User: How does a binder hold a site made mostly of loops, where positively charged arginines sit among nonpolar side chains and small hydroxyl groups? The target is the bacterial bifunctional transcriptional activator/DNA repair enzyme AlkA, possibly a single domain of it, and the binder is an 80-residue minibinder.

Target: MLDADACYRALKTHDSRFDGKFFVGVKSTRIYCRPICPARTPRRDRCSFFVTAVQAERAGFMPCLRCRPDLAPGNAVIDAKARLARRAVQLIRTNWSIRVEELAARLSVTARHLRRAMHDELAVTPLQVKQSRRMAVAKHLLRKSNLPLIRVAFASGFASLRRFNAALKEALGQSPSEFRAQSQRPRPRAAASGQHSRGKP

Starting binder: MSEERRRELERRLEEIEQQLHDDIKALWKEFYREKREILESGRGVERRIAELDRKFHRLVSRSHDEFARKWDETERLMAQ

Predicted complex (target, then binder):
Amino acid sequence: MLDADACYRALKTHDSRFDGKFFVGVKSTRIYCRPICPARTPRRDRCSFFVTAVQAERAGFMPCLRCRPDLAPGNAVIDAKARLARRAVQLIRTNWSIRVEELAARLSVTARHLRRAMHDELAVTPLQVKQSRRMAVAKHLLRKSNLPLIRVAFASGFASLRRFNAALKEALGQSPSEFRAQSQRPRPRAAASGQHSRGKP
Amino acid sequence: MSEERRRELERRLEEIEQQLHDDIKALWKEFYREKREILESGRGVERRIAELDRKFHRLVSRSHDEFARKWDETERLMAQ
């Protein structure tokens, strides 16, 4: 059940957290929109609110051609910046060593445009995403393998062991070796240690 | 401002809204007609739909901008 006043507040502020959670039907024009639509916000008394696009259409509203509430989320022209940012993150996920200039070139944009899109849409920089993915891979390999640290460093996408050690110390507050030792330390499963130690040979 | 003047300005707001509705409805019909032609042709569908989306995004935005200008002007008159 929708709270119409809460919906209107989200609409007035173009609150992206509610995108896809409701749609606004504009009574006088008979169009329905997403809460993030750049069109002028109508007066409260001109708004109907719907949980789904189907409900809005059954009520006689046509989809707005600016915000395209009829498309799968993220596929309208107004979503282009968000699409670019999401594609950038996906490419970094599969190639965390990619340079920002190369990433921008593959996406057919300038590095400046790419940085702006990622900042505006995700509140991150390309470098932050790269480092986060490198760190996730490094931590996984340290927990789940005994690979030499130089092998972990290069498999995680660091250019050198020195850079790997510095990055992990900065991010974790301890060396990769210390992290591995703590991460692989067995935890007792509340086994009655005295009972086991009493067993005969 | 007199009550009669206020009623006149409110009628203008309704006319402005009706004009936007009529413009959007016409653009909506044209958009789906062109989209159907692209789909039926089967040639260059992805590219041509993307071009169509950009075209109609611009046309609809123009109609909304004109609406916003006329609406804001009329509201300013009502505030006097």

Reply: It has to cover nonpolar surface while leaving no buried charge or polar group without a partner. All structures and binding outcomes here are computed rather than measured. Each trial builds on the best design so far and is compared with it.

User: Does L27F+D53M bring about stronger binding than the starting design has?

Reply: No, predicted binding weakens. The binder's Leu27, on helix 1, only grazes the target's Leu65, while its Asp53, on helix 2, forms a salt bridge with the target's Arg68. Methionine cannot pair charges that way, a plausible cost, but the variant has no reliable pose and the substitutions are not separated here.

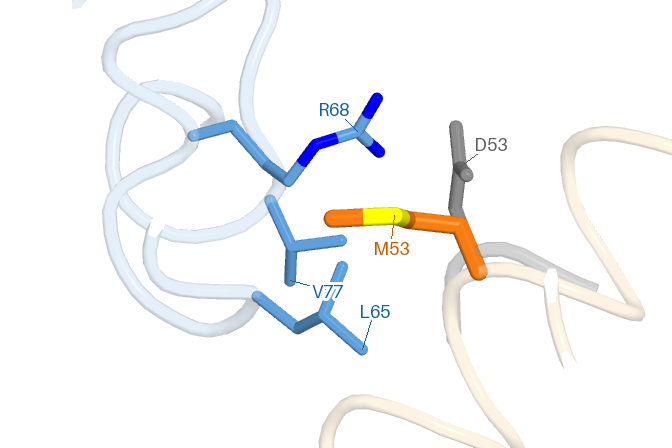
D53M overlaid on the earlier pose near the target's Leu65, Arg68 and Val77, with the old side chain gray, the new one orange and target residues blue. Throughout, dashed lines are the polar contacts of just the one model drawn; only those that persist from model to model count as bonds in the text.

User: Would an S61D variant lose grip on the target?

Reply: Yes, its modelled grip loosens. Ser61, on the binder's helix 2, hydrogen-bonds to the target's Arg66. Aspartate might seem a natural partner for arginine, but this spot may suit a small, neutral hydroxyl. The new pose is too uncertain to confirm that.

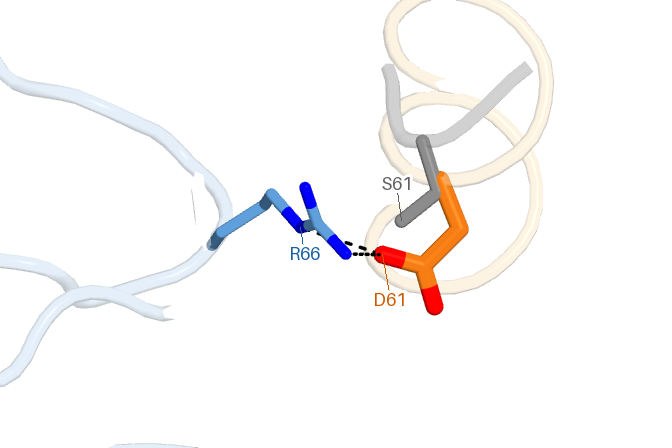
S61D beside the target's Arg66.

User: Is H21W likely to make the binder stickier?

Reply: No, it is predicted to be less sticky. His21, on the binder's helix 1, hydrogen-bonds to the backbone of the target's Thr29 and rests against Thr29 and Arg30. Tryptophan cannot be placed with confidence; its larger ring probably fails to reproduce that polar fit.

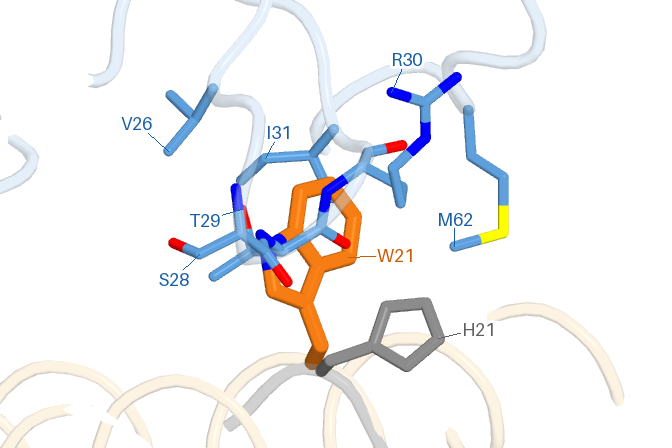
H21W overlaid on the earlier pose near the target's Thr29, Arg30 and Met62.

User: Rate A68W: helps, hurts, or neutral?

Reply: Neutral in the prediction, so it is not kept. On the binder's helix 2, tryptophan leans on the target's Arg40, which alanine hardly reaches, and the binder's Trp28 gains a hydrogen bond to the target's Pro63 backbone. However, the binder's Trp71 and Glu75 lose their contacts with Arg40, and its Ser61 loses the bond to the target's Arg66. Gains and losses may cancel.

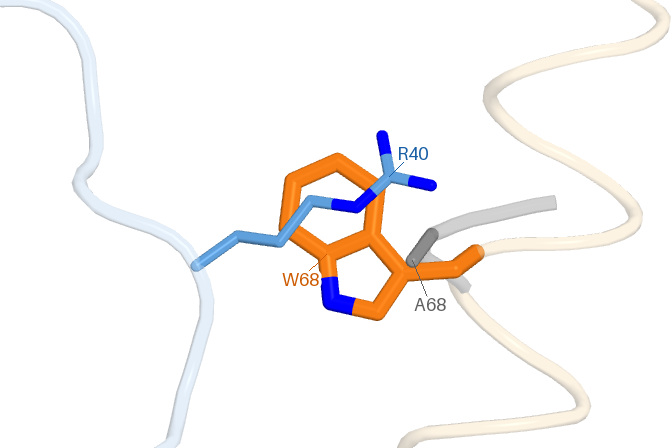
A68W beside the target's Arg40.

User: Does E17D+R54K bind more tightly than the best design so far?

Reply: No, computed binding is weaker. The binder's Glu17, on helix 1, touches the target's Ser28 and forms a salt bridge with its Arg46. The binder's Arg54, on helix 2, just brushes the target's Val77. Both substitutions preserve charge, so reach or shape may matter, but there is no dependable pose and neither can be singled out.

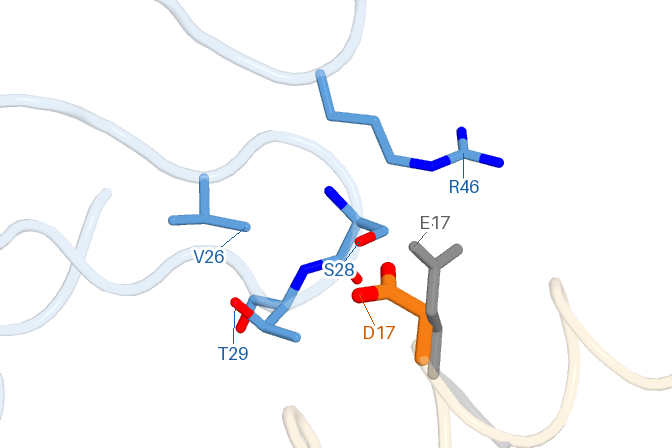
E17D overlaid on the earlier pose near the target's Ser28, Thr29 and Arg46.

User: Does E17Y strengthen binding?

Reply: No, binding is predicted to weaken. Tyrosine removes the charge that pairs with the target's Arg46 and puts a bulky ring by its Ser28. Either could hurt, though where the variant sits is unclear.

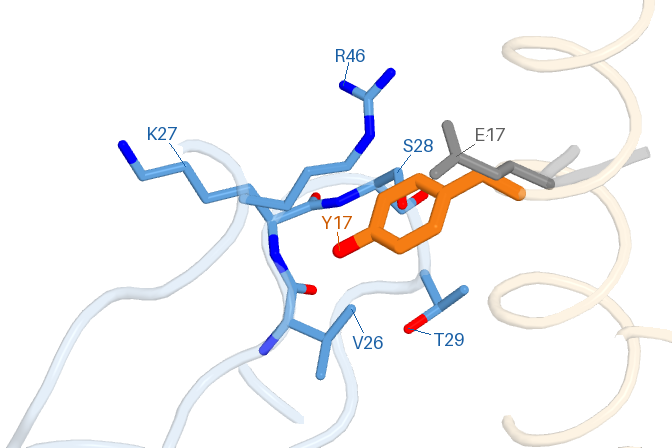
E17Y overlaid on the earlier pose near the target's Ser28, Thr29 and Arg46.

User: Would K25M+W71D loosen the binder's grip?

Reply: Yes, a looser grip is expected. The binder's Lys25, on helix 1, lies against the target's Met62, and its Trp71, on helix 2, against the target's Arg40 and Arg43. Aspartate offers those arginines an opposite charge but much less surface. No trustworthy pose emerges, and either substitution could be responsible.

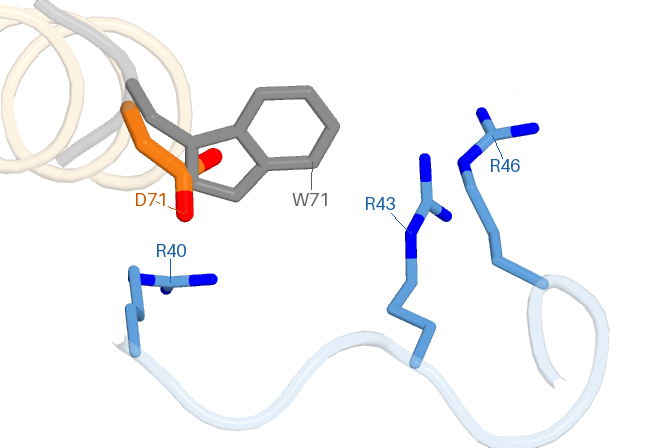
W71D overlaid on the earlier pose near the target's Arg40, Arg43 and Arg46.

User: Is W28K likely to make it stickier?

Reply: No, it is modelled as less sticky. Trp28, on the binder's helix 1, covers the target's Met62 and Pro63. A thin, charged lysine is probably a poor substitute for a broad ring on this nonpolar patch, although its placement is unresolved.

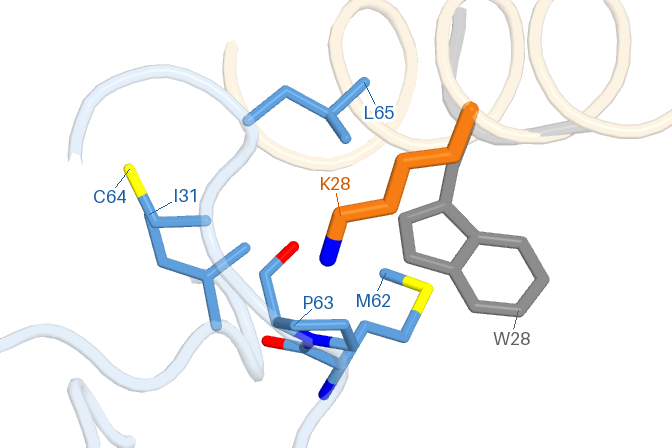
W28K overlaid on the earlier pose near the target's Met62, Pro63 and Leu65.

User: Does F31Y help, hurt, or make no difference?

Reply: It helps predicted binding greatly and is carried forward. Phe31, on the binder's helix 1, sits against the target's Leu65 and Arg68, whereas tyrosine, with its added hydroxyl, only skims Arg68.

Along that helix, the binder's Glu17 gains contact with the target's Thr29, its Leu20 moves from Thr29 to the target's Ile31, and its His21 reaches the target's Met62 as its Trp28 leaves that residue. The binder's Lys35 also no longer sits near the like-charged Arg68. The benefit may come from a better seated helix and less repulsion.

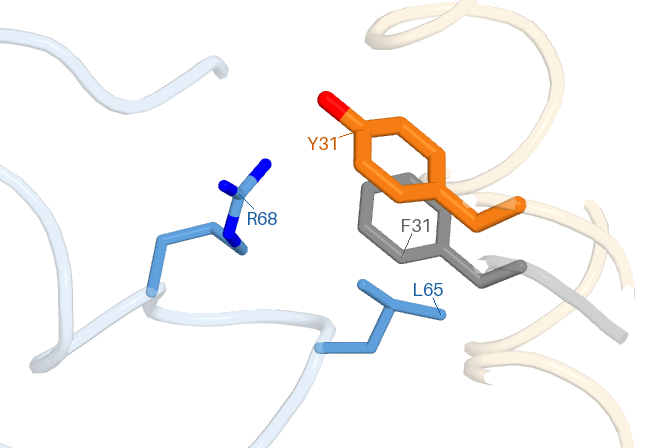
F31Y beside the target's Leu65 and Arg68.

User: Does adding K29E make that design bind more tightly?

Reply: No, predicted binding is weaker. Neither residue at this position on the binder's helix 1 steadily touches the target, so the effect seems indirect. The binder's Tyr31 gains contact with the target's Leu65, but its Glu17, Leu20 and His21 lose their new contacts, and its Lys35 is again near the target's Arg68.

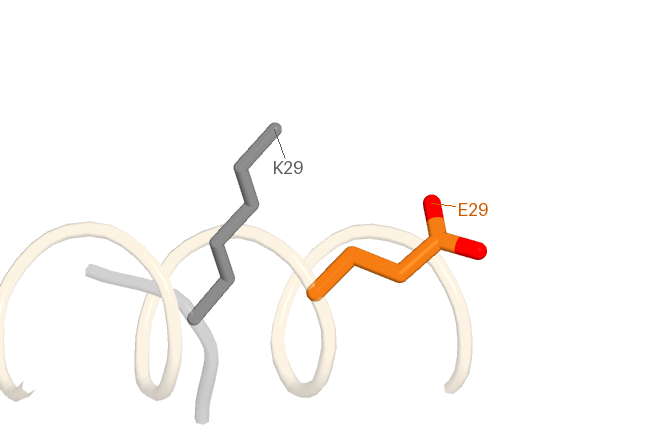
K29E, with no target residue close enough to be drawn.

User: Does S41D+W71M bring about stronger binding?

Reply: Yes, stronger binding is predicted, and both substitutions join F31Y. The binder's position 41, on helix 1, has no lasting target contact before or after. Its Met71 rests on the target's Arg40 as tryptophan does, and its Asp65 gains a salt bridge with the target's Arg66. Flexible methionine may let helix 2 settle better, but neither substitution can take the credit alone.

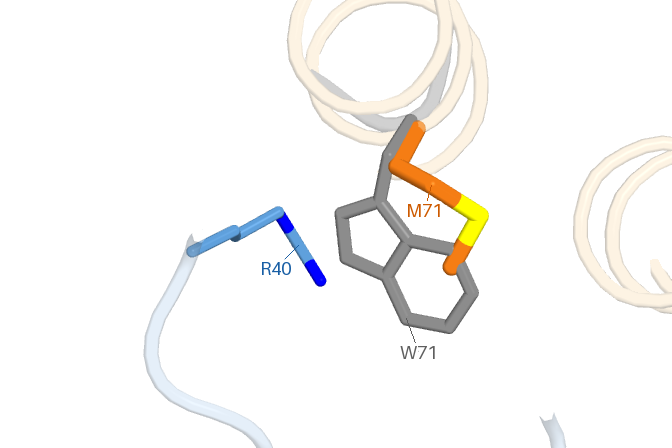
W71M beside the target's Arg40.

User: Would an H21F+S61N variant lose grip?

Reply: Yes, its computed grip loosens sharply, with no reliable pose. The binder's His21 hydrogen-bonds to the target's Thr29 backbone, which a phenylalanine ring cannot do. Its Ser61 bonds to the target's Arg66, where asparagine may be too long. Both positions also fare worse with their earlier single substitutions, so both may contribute.

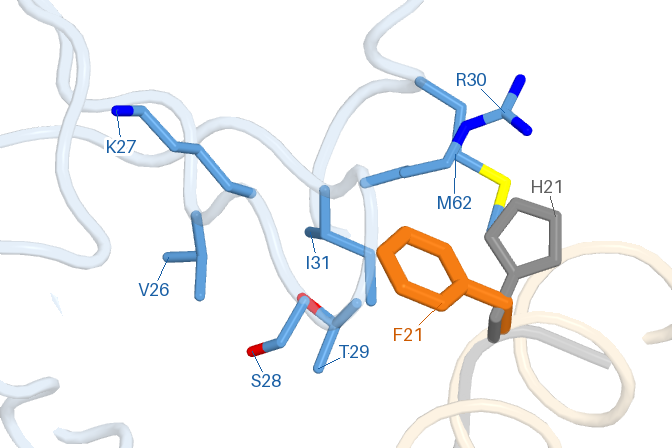
H21F overlaid on the earlier pose near the target's Thr29, Arg30 and Met62.

User: Is W28R likely to make the binder stickier?

Reply: No, it is predicted to be far less sticky. In the best design so far, Trp28 hydrogen-bonds to the target's Pro63 backbone and lies against its Pro63, Leu65 and Arg68. Arginine keeps the bond but rests on the target's Met62 instead, and the binder's Glu17 and Leu20 lose contacts. Together with W28K, this suggests the position needs a broad, uncharged ring.

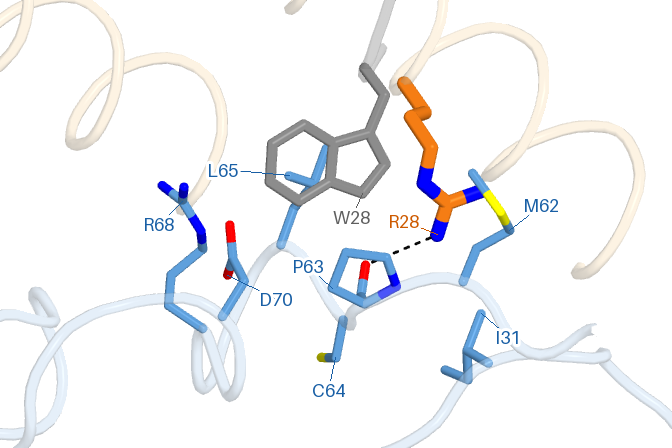
W28R among the target's Met62, Pro63, Leu65 and Arg68.

User: How does A68D+D72A rate: helpful, harmful, or neutral?

Reply: Neutral as modelled, and it is not kept. On the binder's helix 2, Ala72 gives up the salt bridge to the target's Arg40, and Asp68, like alanine, scarcely reaches that arginine. The binder's Met71 also loses its packing and its Asp65 its salt bridge. The contacts do not explain why this costs so little.

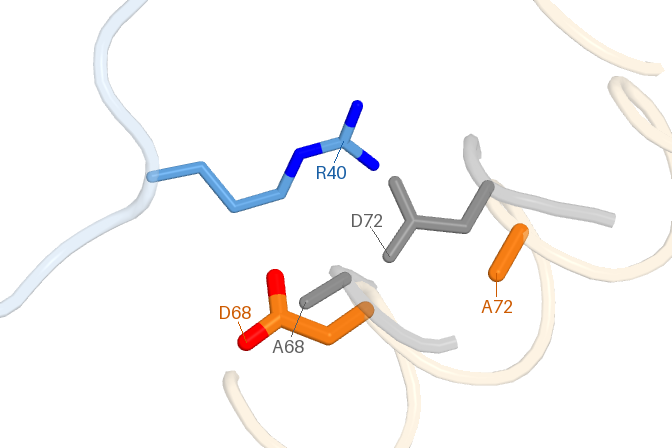
A68D+D72A beside the target's Arg40.

User: Does the L27F variant bind more tightly than the best design so far?

Reply: No, predicted binding is essentially unchanged, and the binder keeps Leu27. Either side chain only grazes the target's Leu65. This points toward D53M as the problem in the first trial, although the surrounding design now differs.

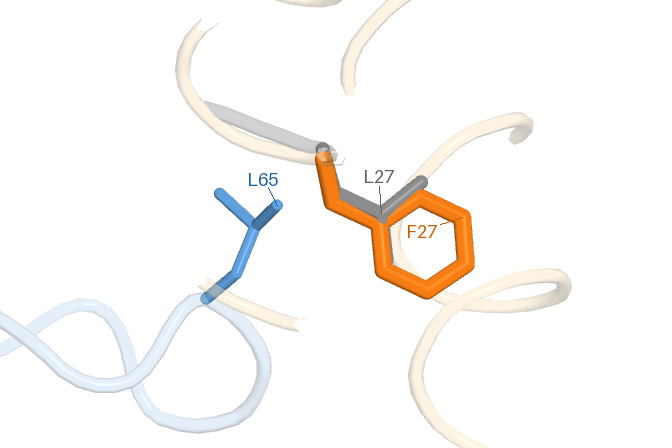
L27F beside the target's Leu65.

User: Does D72E strengthen binding?

Reply: No, computed binding is about level, so the binder keeps Asp72. The longer glutamate loses the salt bridge to the target's Arg40 and finds no steady partner. As with A68D+D72A, that bridge appears dispensable.

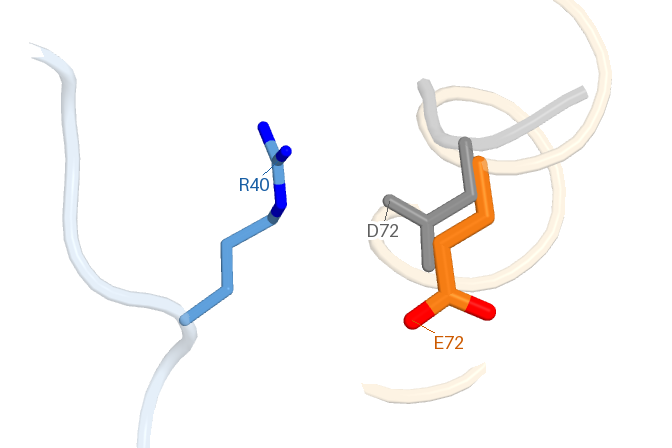
D72E beside the target's Arg40.

User: Would E17Q loosen the grip?

Reply: Yes, it is expected to. Glutamine, like the binder's Glu17 in this design, hydrogen-bonds to the target's Ser28 and nestles against its Ser28 and Thr29, so the contacts do not account for the loss. Negative charge may matter near this arginine-rich surface.

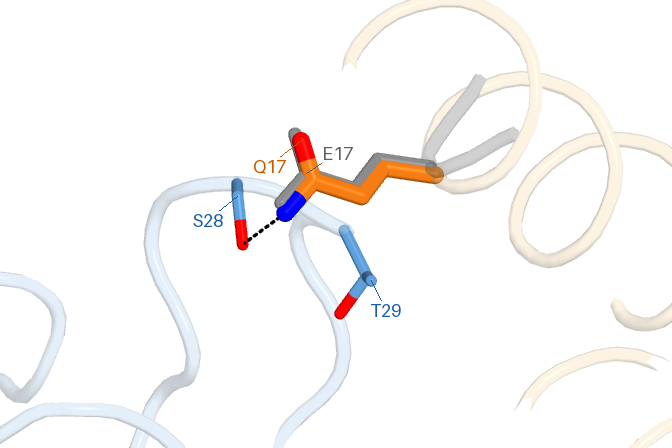
E17Q beside the target's Ser28 and Thr29.

User: Is L20N+D53N likely to make it stickier?

Reply: No, the prediction is much less sticky. The binder's Leu20, on helix 1, meets the target's nonpolar Ile31, whereas polar asparagine merely brushes the target's Thr29. At the binder's position 53, the salt bridge to the target's Arg68 becomes a hydrogen bond. The binder's Tyr31 gains a bond to that arginine too, apparently without compensating. Either substitution could dominate.

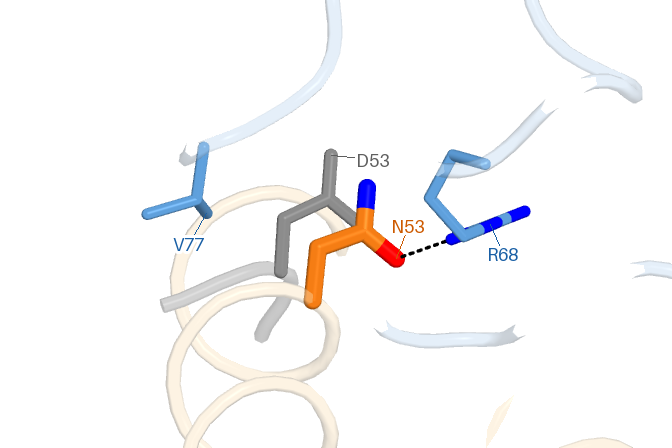
D53N beside the target's Arg68 and Val77.

User: Which design is best overall?

Reply: The one carrying F31Y+S41D+W71M, which has a confidently modelled interface and is predicted to bind far better than the start.

Its sequence: MSEERRRELERRLEEIEQQLHDDIKALWKEYYREKREILEDGRGVERRIAELDRKFHRLVSRSHDEFARKMDETERLMAQ

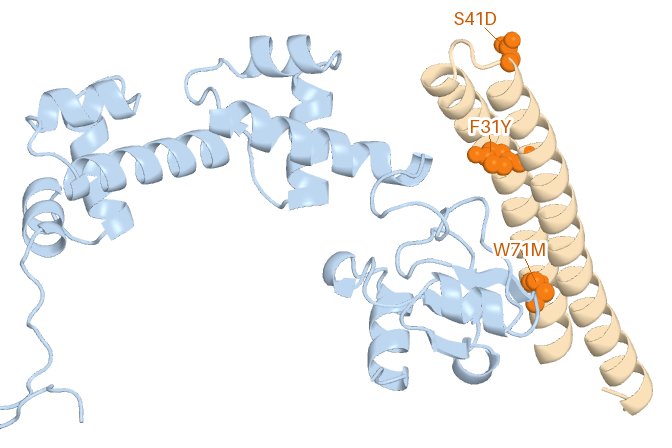
The whole final complex, with the target pale blue, the binder pale orange and the side chains of F31Y+S41D+W71M as orange spheres.

User: What does this target want from a binder?

Reply: On the binder's helix 1, the predictions favor a long acidic side chain, Glu17, by the target's Ser28; nonpolar Leu20 against the target's Ile31; His21 bonded to the target's Thr29 backbone; and broad Trp28 across the target's Pro63, Leu65 and Arg68. They strongly prefer tyrosine to phenylalanine at the binder's position 31, despite its light contact.

On helix 2, they favor partners for the target's arginines: the binder's acidic Asp53 for Arg68, its small Ser61 and acidic Asp65 for Arg66, and its flexible Met71 for Arg40. Evidence for the binder's Leu20, Asp41, Asp53 and Met71 comes only from paired substitutions, and for its Asp65 only from contacts. Its positions 27, 68 and 72 tolerate the changes tried.

In the binder, the predictions argue against positive charge at 28, larger or nonpolar rings at 21, aspartate at 61, glutamate at 29, and removing the charge at 17 or, probably, 53. Even on an arginine-rich site, an added acid seems to help only where it fits.